A binder for this site on a lipocalin-like domain-containing protein from Phocaeicola faced a mixed chemical problem. The strands and loops present aromatic and aliphatic side chains among charged and polar groups, and covering the former risks stripping water from the latter without offering a partner in return. All structures and binding outcomes described here were inferred by computation, and none was observed experimentally.

Target sequence: MKKLKIKTYIKLLIILLLINGCEKAPMNNQIEGMWKLEEYTTHEDQITHTCERIYYSIQLWMVEIAEKQGPHGYKSSIGRFIYEENTNKIIMKDFYYRSWTTDNKEATIIEDLKPYGLNNLESIFEIIDINKNNLVLRSDYATLRFTRF

Starting binder sequence: DEEIRQFKLLIKKFEKKIEENKGDPEEVERIAKRYAHFMSMFIDYAKAKNAKKQLKLAKEVYKKYGLEFEPQGNQ

A model of the two together, with the target as the first chain:
Amino acid sequence: MKKLKIKTYIKLLIILLLINGCEKAPMNNQIEGMWKLEEYTTHEDQITHTCERIYYSIQLWMVEIAEKQGPHGYKSSIGRFIYEENTNKIIMKDFYYRSWTTDNKEATIIEDLKPYGLNNLESIFEIIDINKNNLVLRSDYATLRFTRF
Amino acid sequence: DEEIRQFKLLIKKFEKKIEENKGDPEEVERIAKRYAHFMSMFIDYAKAKNAKKQLKLAKEVYKKYGLEFEPQGNQ
């Protein structure tokens, strides 16, 4: 009797059902998480800016941009994250400085967004590439290249 | 209310991940640290938007899971 093969098949079927049960949110699962910004290439001059210890954290409707244990002292911000599934676009906007020590509700100025490869208070990206380890976003200002952290 | 609903779904996803990994303490710790990071983002978002309902929900989650954390500090 092939009893061991039947148990293995049942386990595989259960795994497939679990995967299918999350089907509506595969893109959210791919986008959500922590992403290390490796570099961004500004389109006007085609200069590639290598980043060090720069991270985007995406969860639900939120995005955090932060330098974590890095040498520059860049200020951290949290903003709104919007994924428009029909157009395959990402919007990041309404950044406020992280206020972990104060209740300060101070909007982030554009100068403090630029080290993260952002040149507008509202950035609109096309998703150029996404897989389990890589994310490439393109705005009209720059192409941002991430690895999953 | 949609933001609150989505956050509650995130909490359920966290609970499921913890239960699925309860036999692996190192993985449970990694998941808990990542969840604490996401919770700190939610708190800062709620403060920045003056969102009283979201702040109340965050306090309930702290109490339910015994979380005592401040927003992440810079080194």
């Amino acid at each position: 009797m092939k009893k061991l093969k039947i148990k293995t098949y049942i386990k595989l079927l259960i795994i497939l059902l679990l995967i299918n049960g999350c089907e509506k949110a595969p893109m959210n699962n791919q986008i959500e998480g922590m992403w290390k910004l490796e570099e961004y290439t500004t389109h006007e001059d085609q200069i590639t800016h290598t980043c060090e210890r720069i991270y985007y954290s995406i969860q639900l409707w939120m995005v955090e941009i932060a330098e974590k244990q890095g040498p520059h002292g860049y200020k951290s911000s949290i903003g709104r994250f919007i994924y428009e599934e029909n157009t395959n676009k990402i919007i990041m906007k309404d950044f406020y400085y992280r206020s972990w020590t104060t209740d300060n509700k101070e909007a982030t100025i554009i100068e403090d967004l630029k080290p993260y490869g952002l040149n507008n208070l509202e950035s609109i990206f096309e998703i150029i590439d996404i897989n389990k380890n890589n994310l490439v976003l393109r705005s009209d200002y720059a192409t941002l290249r991430f690895t999953r952290f | 209310d949609e933001e609150i609903r989505q956050f509650k779904l995130l909490i359920k996803k966290f609970e499921k991940k913890i239960e699925e990994n309860k036999g692996d303490p190192e993985e449970v710790e990694r998941i808990a640290k990542r969840y604490a990071h996401f919770m700190s983002m939610f708190i800062d978002y709620a403060k920045a938007k003056n969102a009283k309902k979201q702040l109340k929900l965050a306090k309930e989650v702290y109490k339910k899971y015994g979380l005592e954390f401040e927003p992440q500090g810079n080194q």

The starting binder, a 75-residue helical miniprotein, served as the initial working design. Its second helix supplied most of the interface, lying along the target's strands from Gly33 to Ile78 and reaching the loop at Arg98.

The first design placed alanine at Ser40, leucine at Phe42, tryptophan at Tyr45 and serine at Gly73. It underperformed badly in silico. Ser40 had hydrogen-bonded to the target's Arg98, while the two aromatic residues had covered target Trp61 and Met62. The variant found no reliable binding arrangement, so its own contacts could not be read.

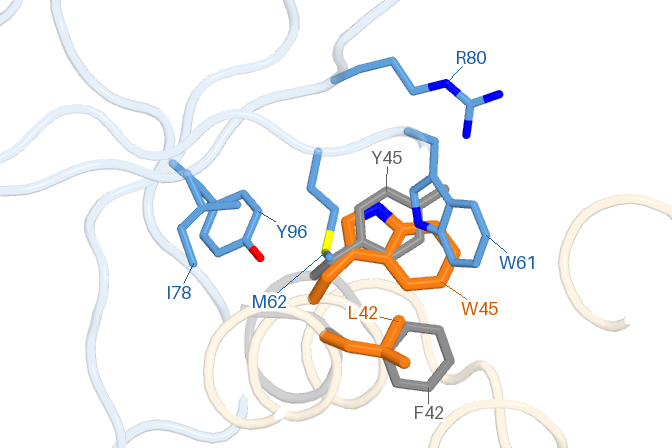
Tryptophan at binder position 45 and leucine at 42 near target Trp61, Met62 and Ile78, with old side chains gray, new ones orange and target residues blue. Only one of the repeated predictions is pictured each time, with dashes for its possible hydrogen bonds; the text goes by what most predictions agree on, which may be fewer bonds.

Tryptophan in place of Gln6, with methionine in place of Tyr45, also underperformed. Both original residues had rested against the target's Trp61, and the placement again became uncertain. A flexible methionine may have been a poor stand-in for a flat ring.

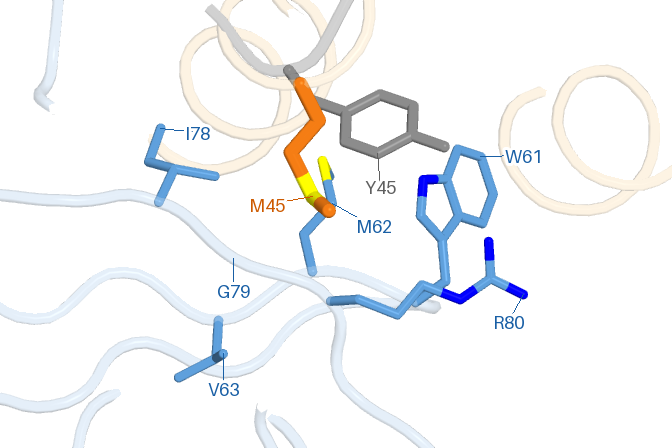
Methionine in place of Tyr45, laid onto the earlier pose, near target Trp61, Met62 and Ile78.

A design with isoleucine for Leu10, leucine for Phe38, asparagine for Asp44 and glutamate for Gln75 fell below the working design in silico. The neutral amide at 44 gave up a salt bridge to the target's Arg98. Glu75 formed one instead, but the binder shifted and lost hydrogen bonds to target Glu64 and Phe149.

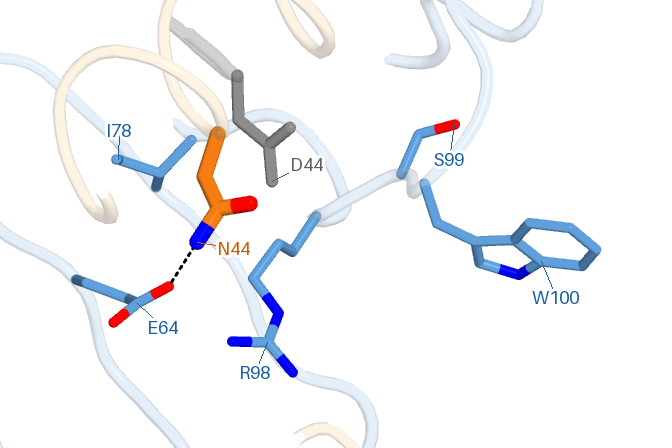
Asparagine in place of Asp44, near target Ile78 and Arg98.

Aspartate in place of Glu3 and methionine in place of Phe38 together underperformed by a wide margin. Glu3 had touched the target's Trp61, and Phe38 had lain over target Gly33 and Gln59. No dependable pose emerged. Glycine leaves a shallow surface, which plausibly suited a ring better than a flexible chain.

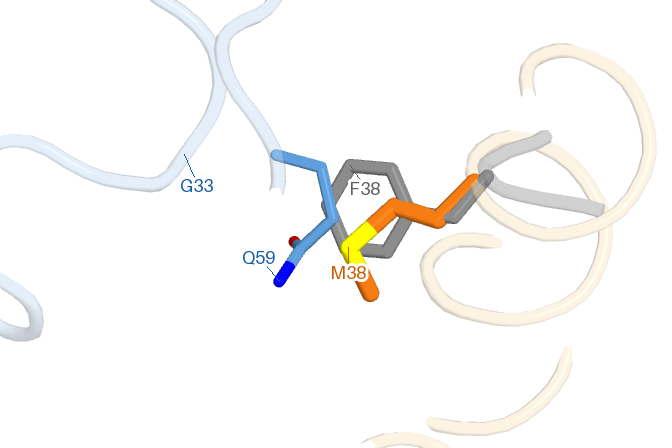
Methionine in place of Phe38, laid onto the earlier pose, near target Gly33 and Gln59.

With leucine in place of Phe42 and asparagine in place of Gln75, the binder underperformed in silico. The smaller leucine retained the target's Met62 but no longer reached Trp61, and the binder's tail let go of target Gln69. The binder also moved, drawing its Met41 away from target Val63.

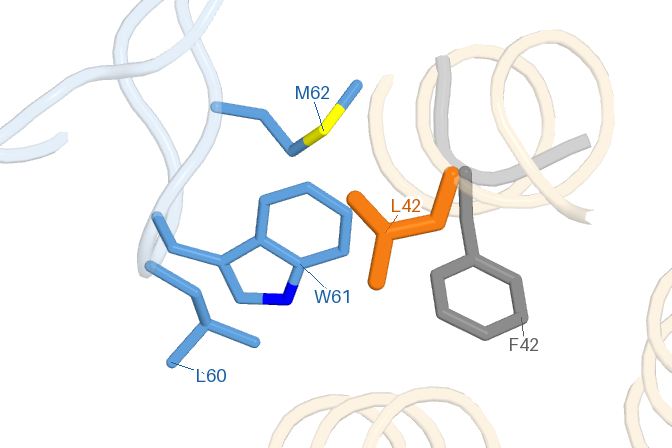
Leucine in place of Phe42, near target Leu60, Trp61 and Met62.

Another design introduced leucine for Asp44, tryptophan for Lys47, isoleucine for Lys49 and tryptophan for Pro71. It underperformed severely. Asp44 and Lys47 had formed salt bridges with the target's Arg98 and Asp103, which hydrophobic side chains cannot reproduce, and the model offered no trustworthy placement.

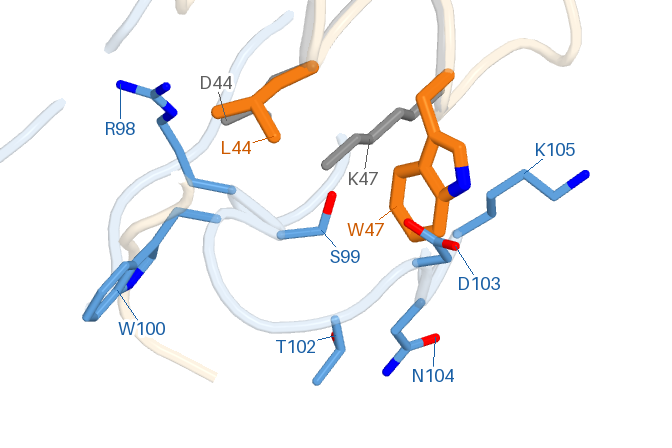
Tryptophan at binder position 47 and leucine at 44, laid onto the earlier pose, near target Arg98, Trp100 and Asp103.

Isoleucine for Leu9, lysine for Glu29, tyrosine for Phe42 and threonine for Lys47 made a design that greatly outperformed the start in silico. It became the working design, with all four substitutions carried forward. Only Tyr42 among them touched the target steadily, at Met62, and the salt bridge from position 47 was gone. The binder had shifted, however, bringing its Tyr45 against target Ile78 and Tyr96 and the backbone of its Asp44 into a hydrogen bond with target Lys105. This reseating may explain the gain, though no single substitution could be credited.

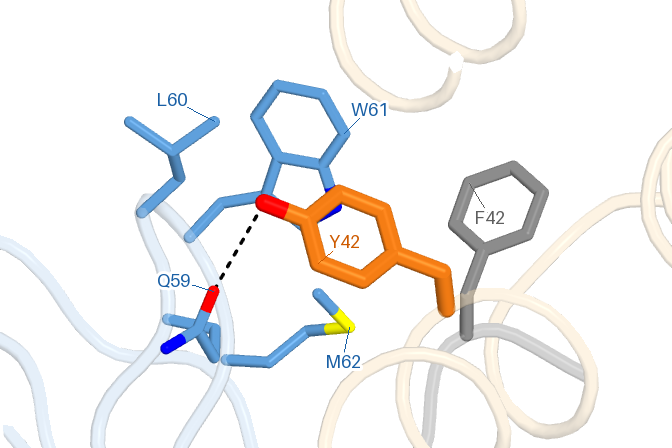
Tyrosine in place of Phe42, near target Gln59, Trp61 and Met62.

Glutamine for Glu3 and tyrosine for Leu10 were then combined with a return to phenylalanine at 42 and lysine at 47. This design heavily underperformed the working design. All four new side chains touched the target, with Lys47 bonding to the backbone of target Trp100 and Thr102. Yet the binder lost its backbone hydrogen bonds to target Lys105, and its Tyr45 left target Tyr96, suggesting that the added contacts were worth less than those surrendered.

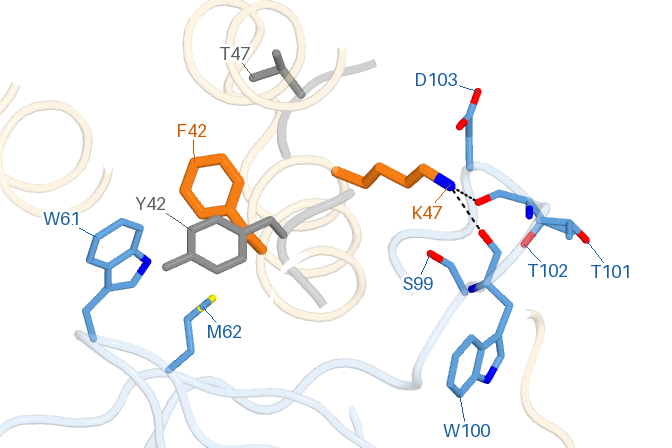
Phenylalanine at binder position 42 and lysine at 47, near target Trp61, Met62, Trp100 and Thr102.

Tryptophan in place of Phe38, paired with tyrosine in place of Pro71, outperformed the working design in silico and replaced it, both substitutions being retained. The indole still covered the target's Gly33 and Gln59 and added a hydrogen bond to Ser57, something a phenyl ring cannot donate. In the binder's tail, Tyr71 settled against target Trp100, which proline had only grazed. Binder Ser40 released target Arg98, while the backbone of binder Gln72 engaged it. Either substitution could have supplied the benefit.

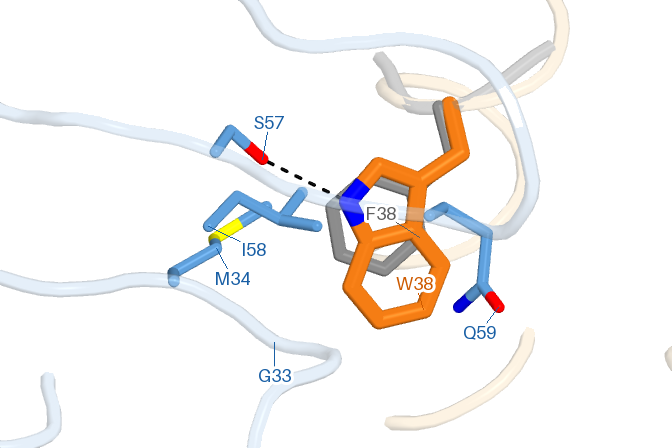
Tryptophan in place of Phe38, near target Gly33, Ser57 and Gln59.

Methionine for Leu10, leucine for Lys13, tyrosine for Arg34 and arginine for Asp44 produced a design that underperformed. Lys13's salt bridge to the target's Glu32 disappeared, as did Arg34's hydrogen bond to the backbone of target Phe149. Arg44 set a positive charge beside target Arg98, probably turning attraction into repulsion, and the pose changed.

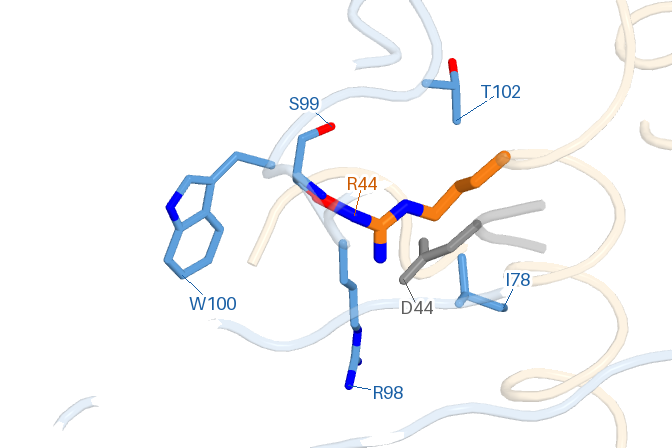
Arginine in place of Asp44, near target Arg98 and Thr102.

Arginine in place of Lys13, together with glycine in place of Ala51, underperformed in silico. Arginine preserved the salt bridge to the target's Glu32 but not the hydrogen bond to Gln59. Glycine may also have loosened the third helix, where binder Ala48 lost its backbone bond to target Thr102.

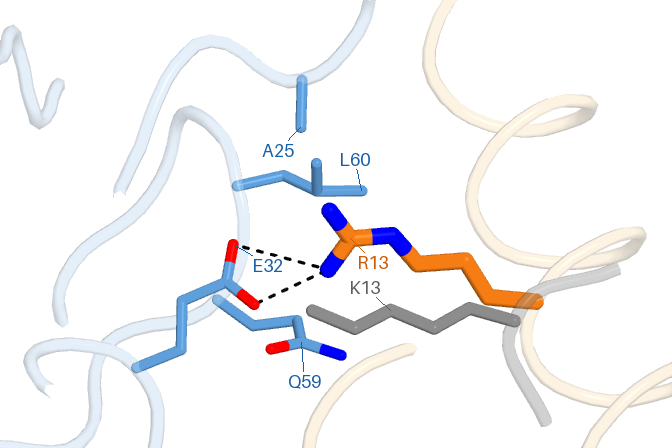
Arginine in place of Lys13, near target Glu32, Gln59 and Leu60.

The combination of isoleucine for Arg34, phenylalanine for Tyr42, glutamate for Ala51 and serine for Tyr71 fell far short of the working design in silico. In the working design, Tyr42 had come to hydrogen-bond with the backbone of target Gln59 and Trp61. Phenylalanine, lacking the hydroxyl, kept only the contact with target Met62. The binder shifted, and positions 34 and 71 lost their hold on target Phe149 and Trp100.

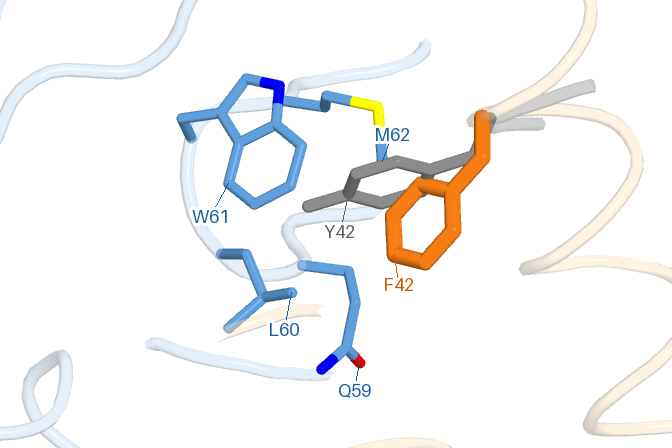
Phenylalanine in place of Tyr42, near target Gln59, Trp61 and Met62.

A design carrying phenylalanine in place of Arg5 and glutamate in place of Ile43 underperformed. Neither position touched the target steadily before or after, yet binder His37 and Trp38 lost their hydrogen bonds to target Ser57. Any effect was presumably indirect, and the contacts did not reveal its cause.

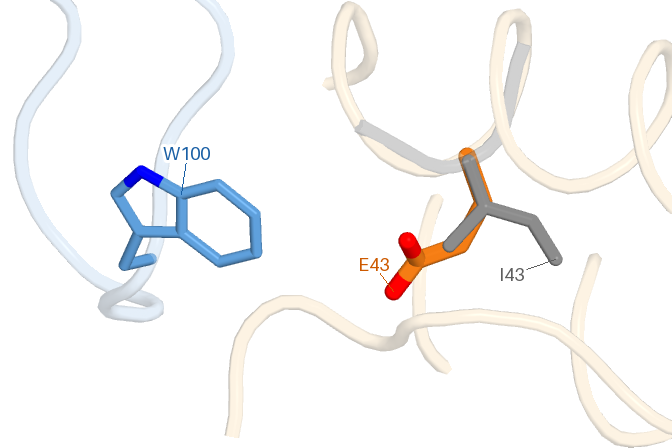
Glutamate in place of Ile43, shown with target Trp100.

Glutamate for Gln6, methionine for Tyr42, asparagine for Tyr71 and lysine for Gln72 brought a steep drop in performance in silico. Glu6 gained a salt bridge to the target's Arg80, but Met42 offered only nonpolar contact where tyrosine had bonded to the target backbone. The binder's tail merely brushed target Trp100 and lost the bond from position 72 to target Arg98.

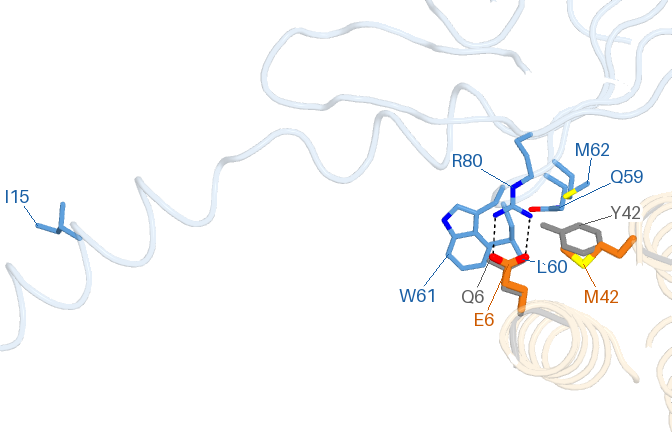
Methionine at binder position 42 and glutamate at 6, near target Trp61, Met62 and Arg80.

When leucine replaced Ala46 and phenylalanine replaced Leu55, the design underperformed markedly. Leu46, in the loop after the second helix, gained contact with the target's Met62, while position 55 stayed off the interface. The contacts did not account for the loss, although extra bulk might have strained the binder's own fold.

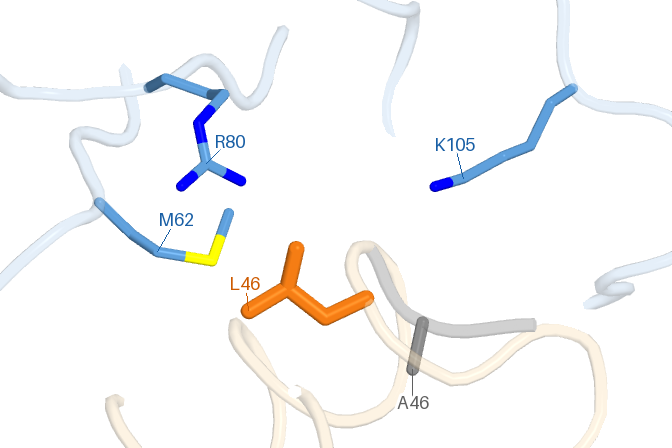
Leucine in place of Ala46, near target Met62, Arg80 and Lys105.

Aspartate for Glu2, leucine for Arg34, glutamine for Met41 and glutamate for Ile43 left the binder well below the working design in silico. Met41 had spread across the target's Met62, Val63, Glu64 and Ile78. Glutamine hydrogen-bonded to Glu64 but abandoned Met62 and Val63, seemingly a poor trade on this largely nonpolar patch. Leu34 also forfeited the bond to target Phe149.

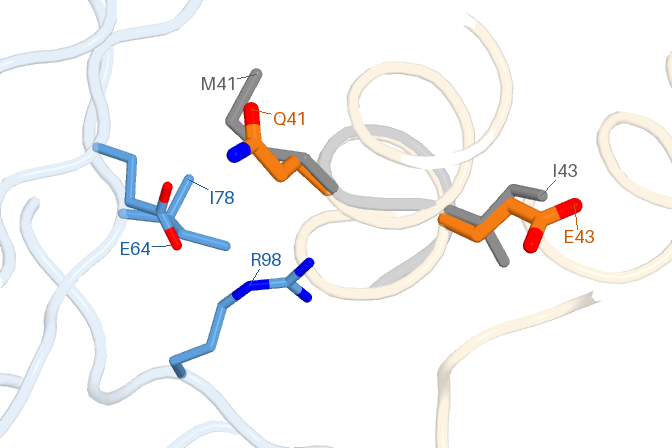
Glutamine at binder position 41 and glutamate at 43, with the old binder laid onto the new pose, near target Glu64, Ile78 and Arg98.

A design with asparagine for Glu2, threonine for Asp44, glycine for Ala46 and methionine for Gln72 underperformed substantially. Met72 preserved the backbone hydrogen bond to the target's Arg98, but Thr44 only skimmed that loop. New backbone bonds between the binder's tail and the target apparently did not offset the changes, which included the missing salt bridge.

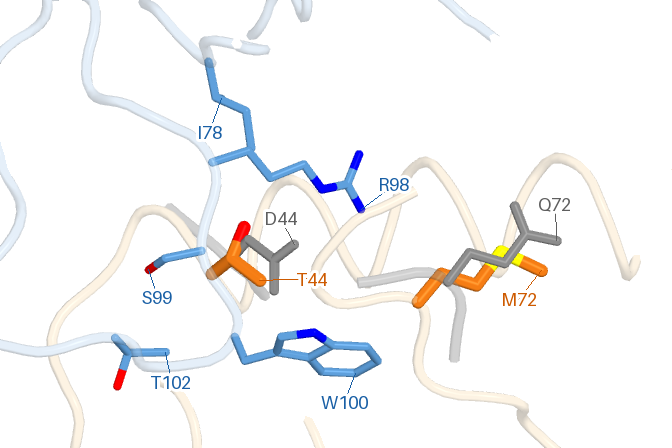
Threonine at binder position 44 and methionine at 72, near target Arg98, Trp100 and Thr102.

The best design overall therefore carried Ile9, Lys29, Trp38, Tyr42, Thr47 and Tyr71. It far outperformed the start in silico, and its interface was predicted with confidence.

Final binder sequence: DEEIRQFKILIKKFEKKIEENKGDPEEVKRIAKRYAHWMSMYIDYATAKNAKKQLKLAKEVYKKYGLEFEYQGNQ

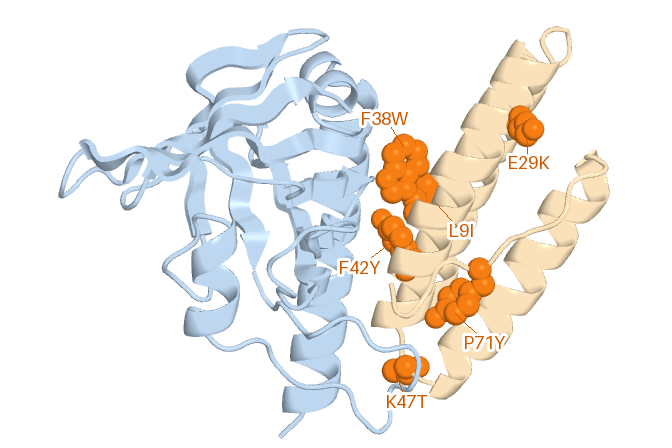
The whole final complex, with the target pale blue, the binder pale orange and side chains that differ from the start as orange spheres.

The predictions favored an interface built on the binder's second helix, with aromatic side chains that both cover surface and form hydrogen bonds. These were tryptophan at 38 for target Gly33 and Ser57, tyrosine at 42 for target Met62 and the nearby backbone, and tyrosine at 45 for target Ile78, Tyr96 and the Asp94 backbone. Methionine at 41 covered the nonpolar strand surface, and histidine at 37, never varied, bonded to target Ser57 and Glu64. Around this center, the models favored aspartate at 44 opposite target Arg98, lysine at 13 opposite target Glu32, arginine at 34 for the target's Phe149 backbone, and a ring at 71 against target Trp100.

Because substitutions always came in groups, these preferences remained inferences. The predictions argued against nonaromatic residues at 38, 42 and 45, a neutral or positive residue at 44, a polar one at 41, and added bulk at 46 and 55 together. A new salt bridge at the margins did not rescue the designs that disturbed this center.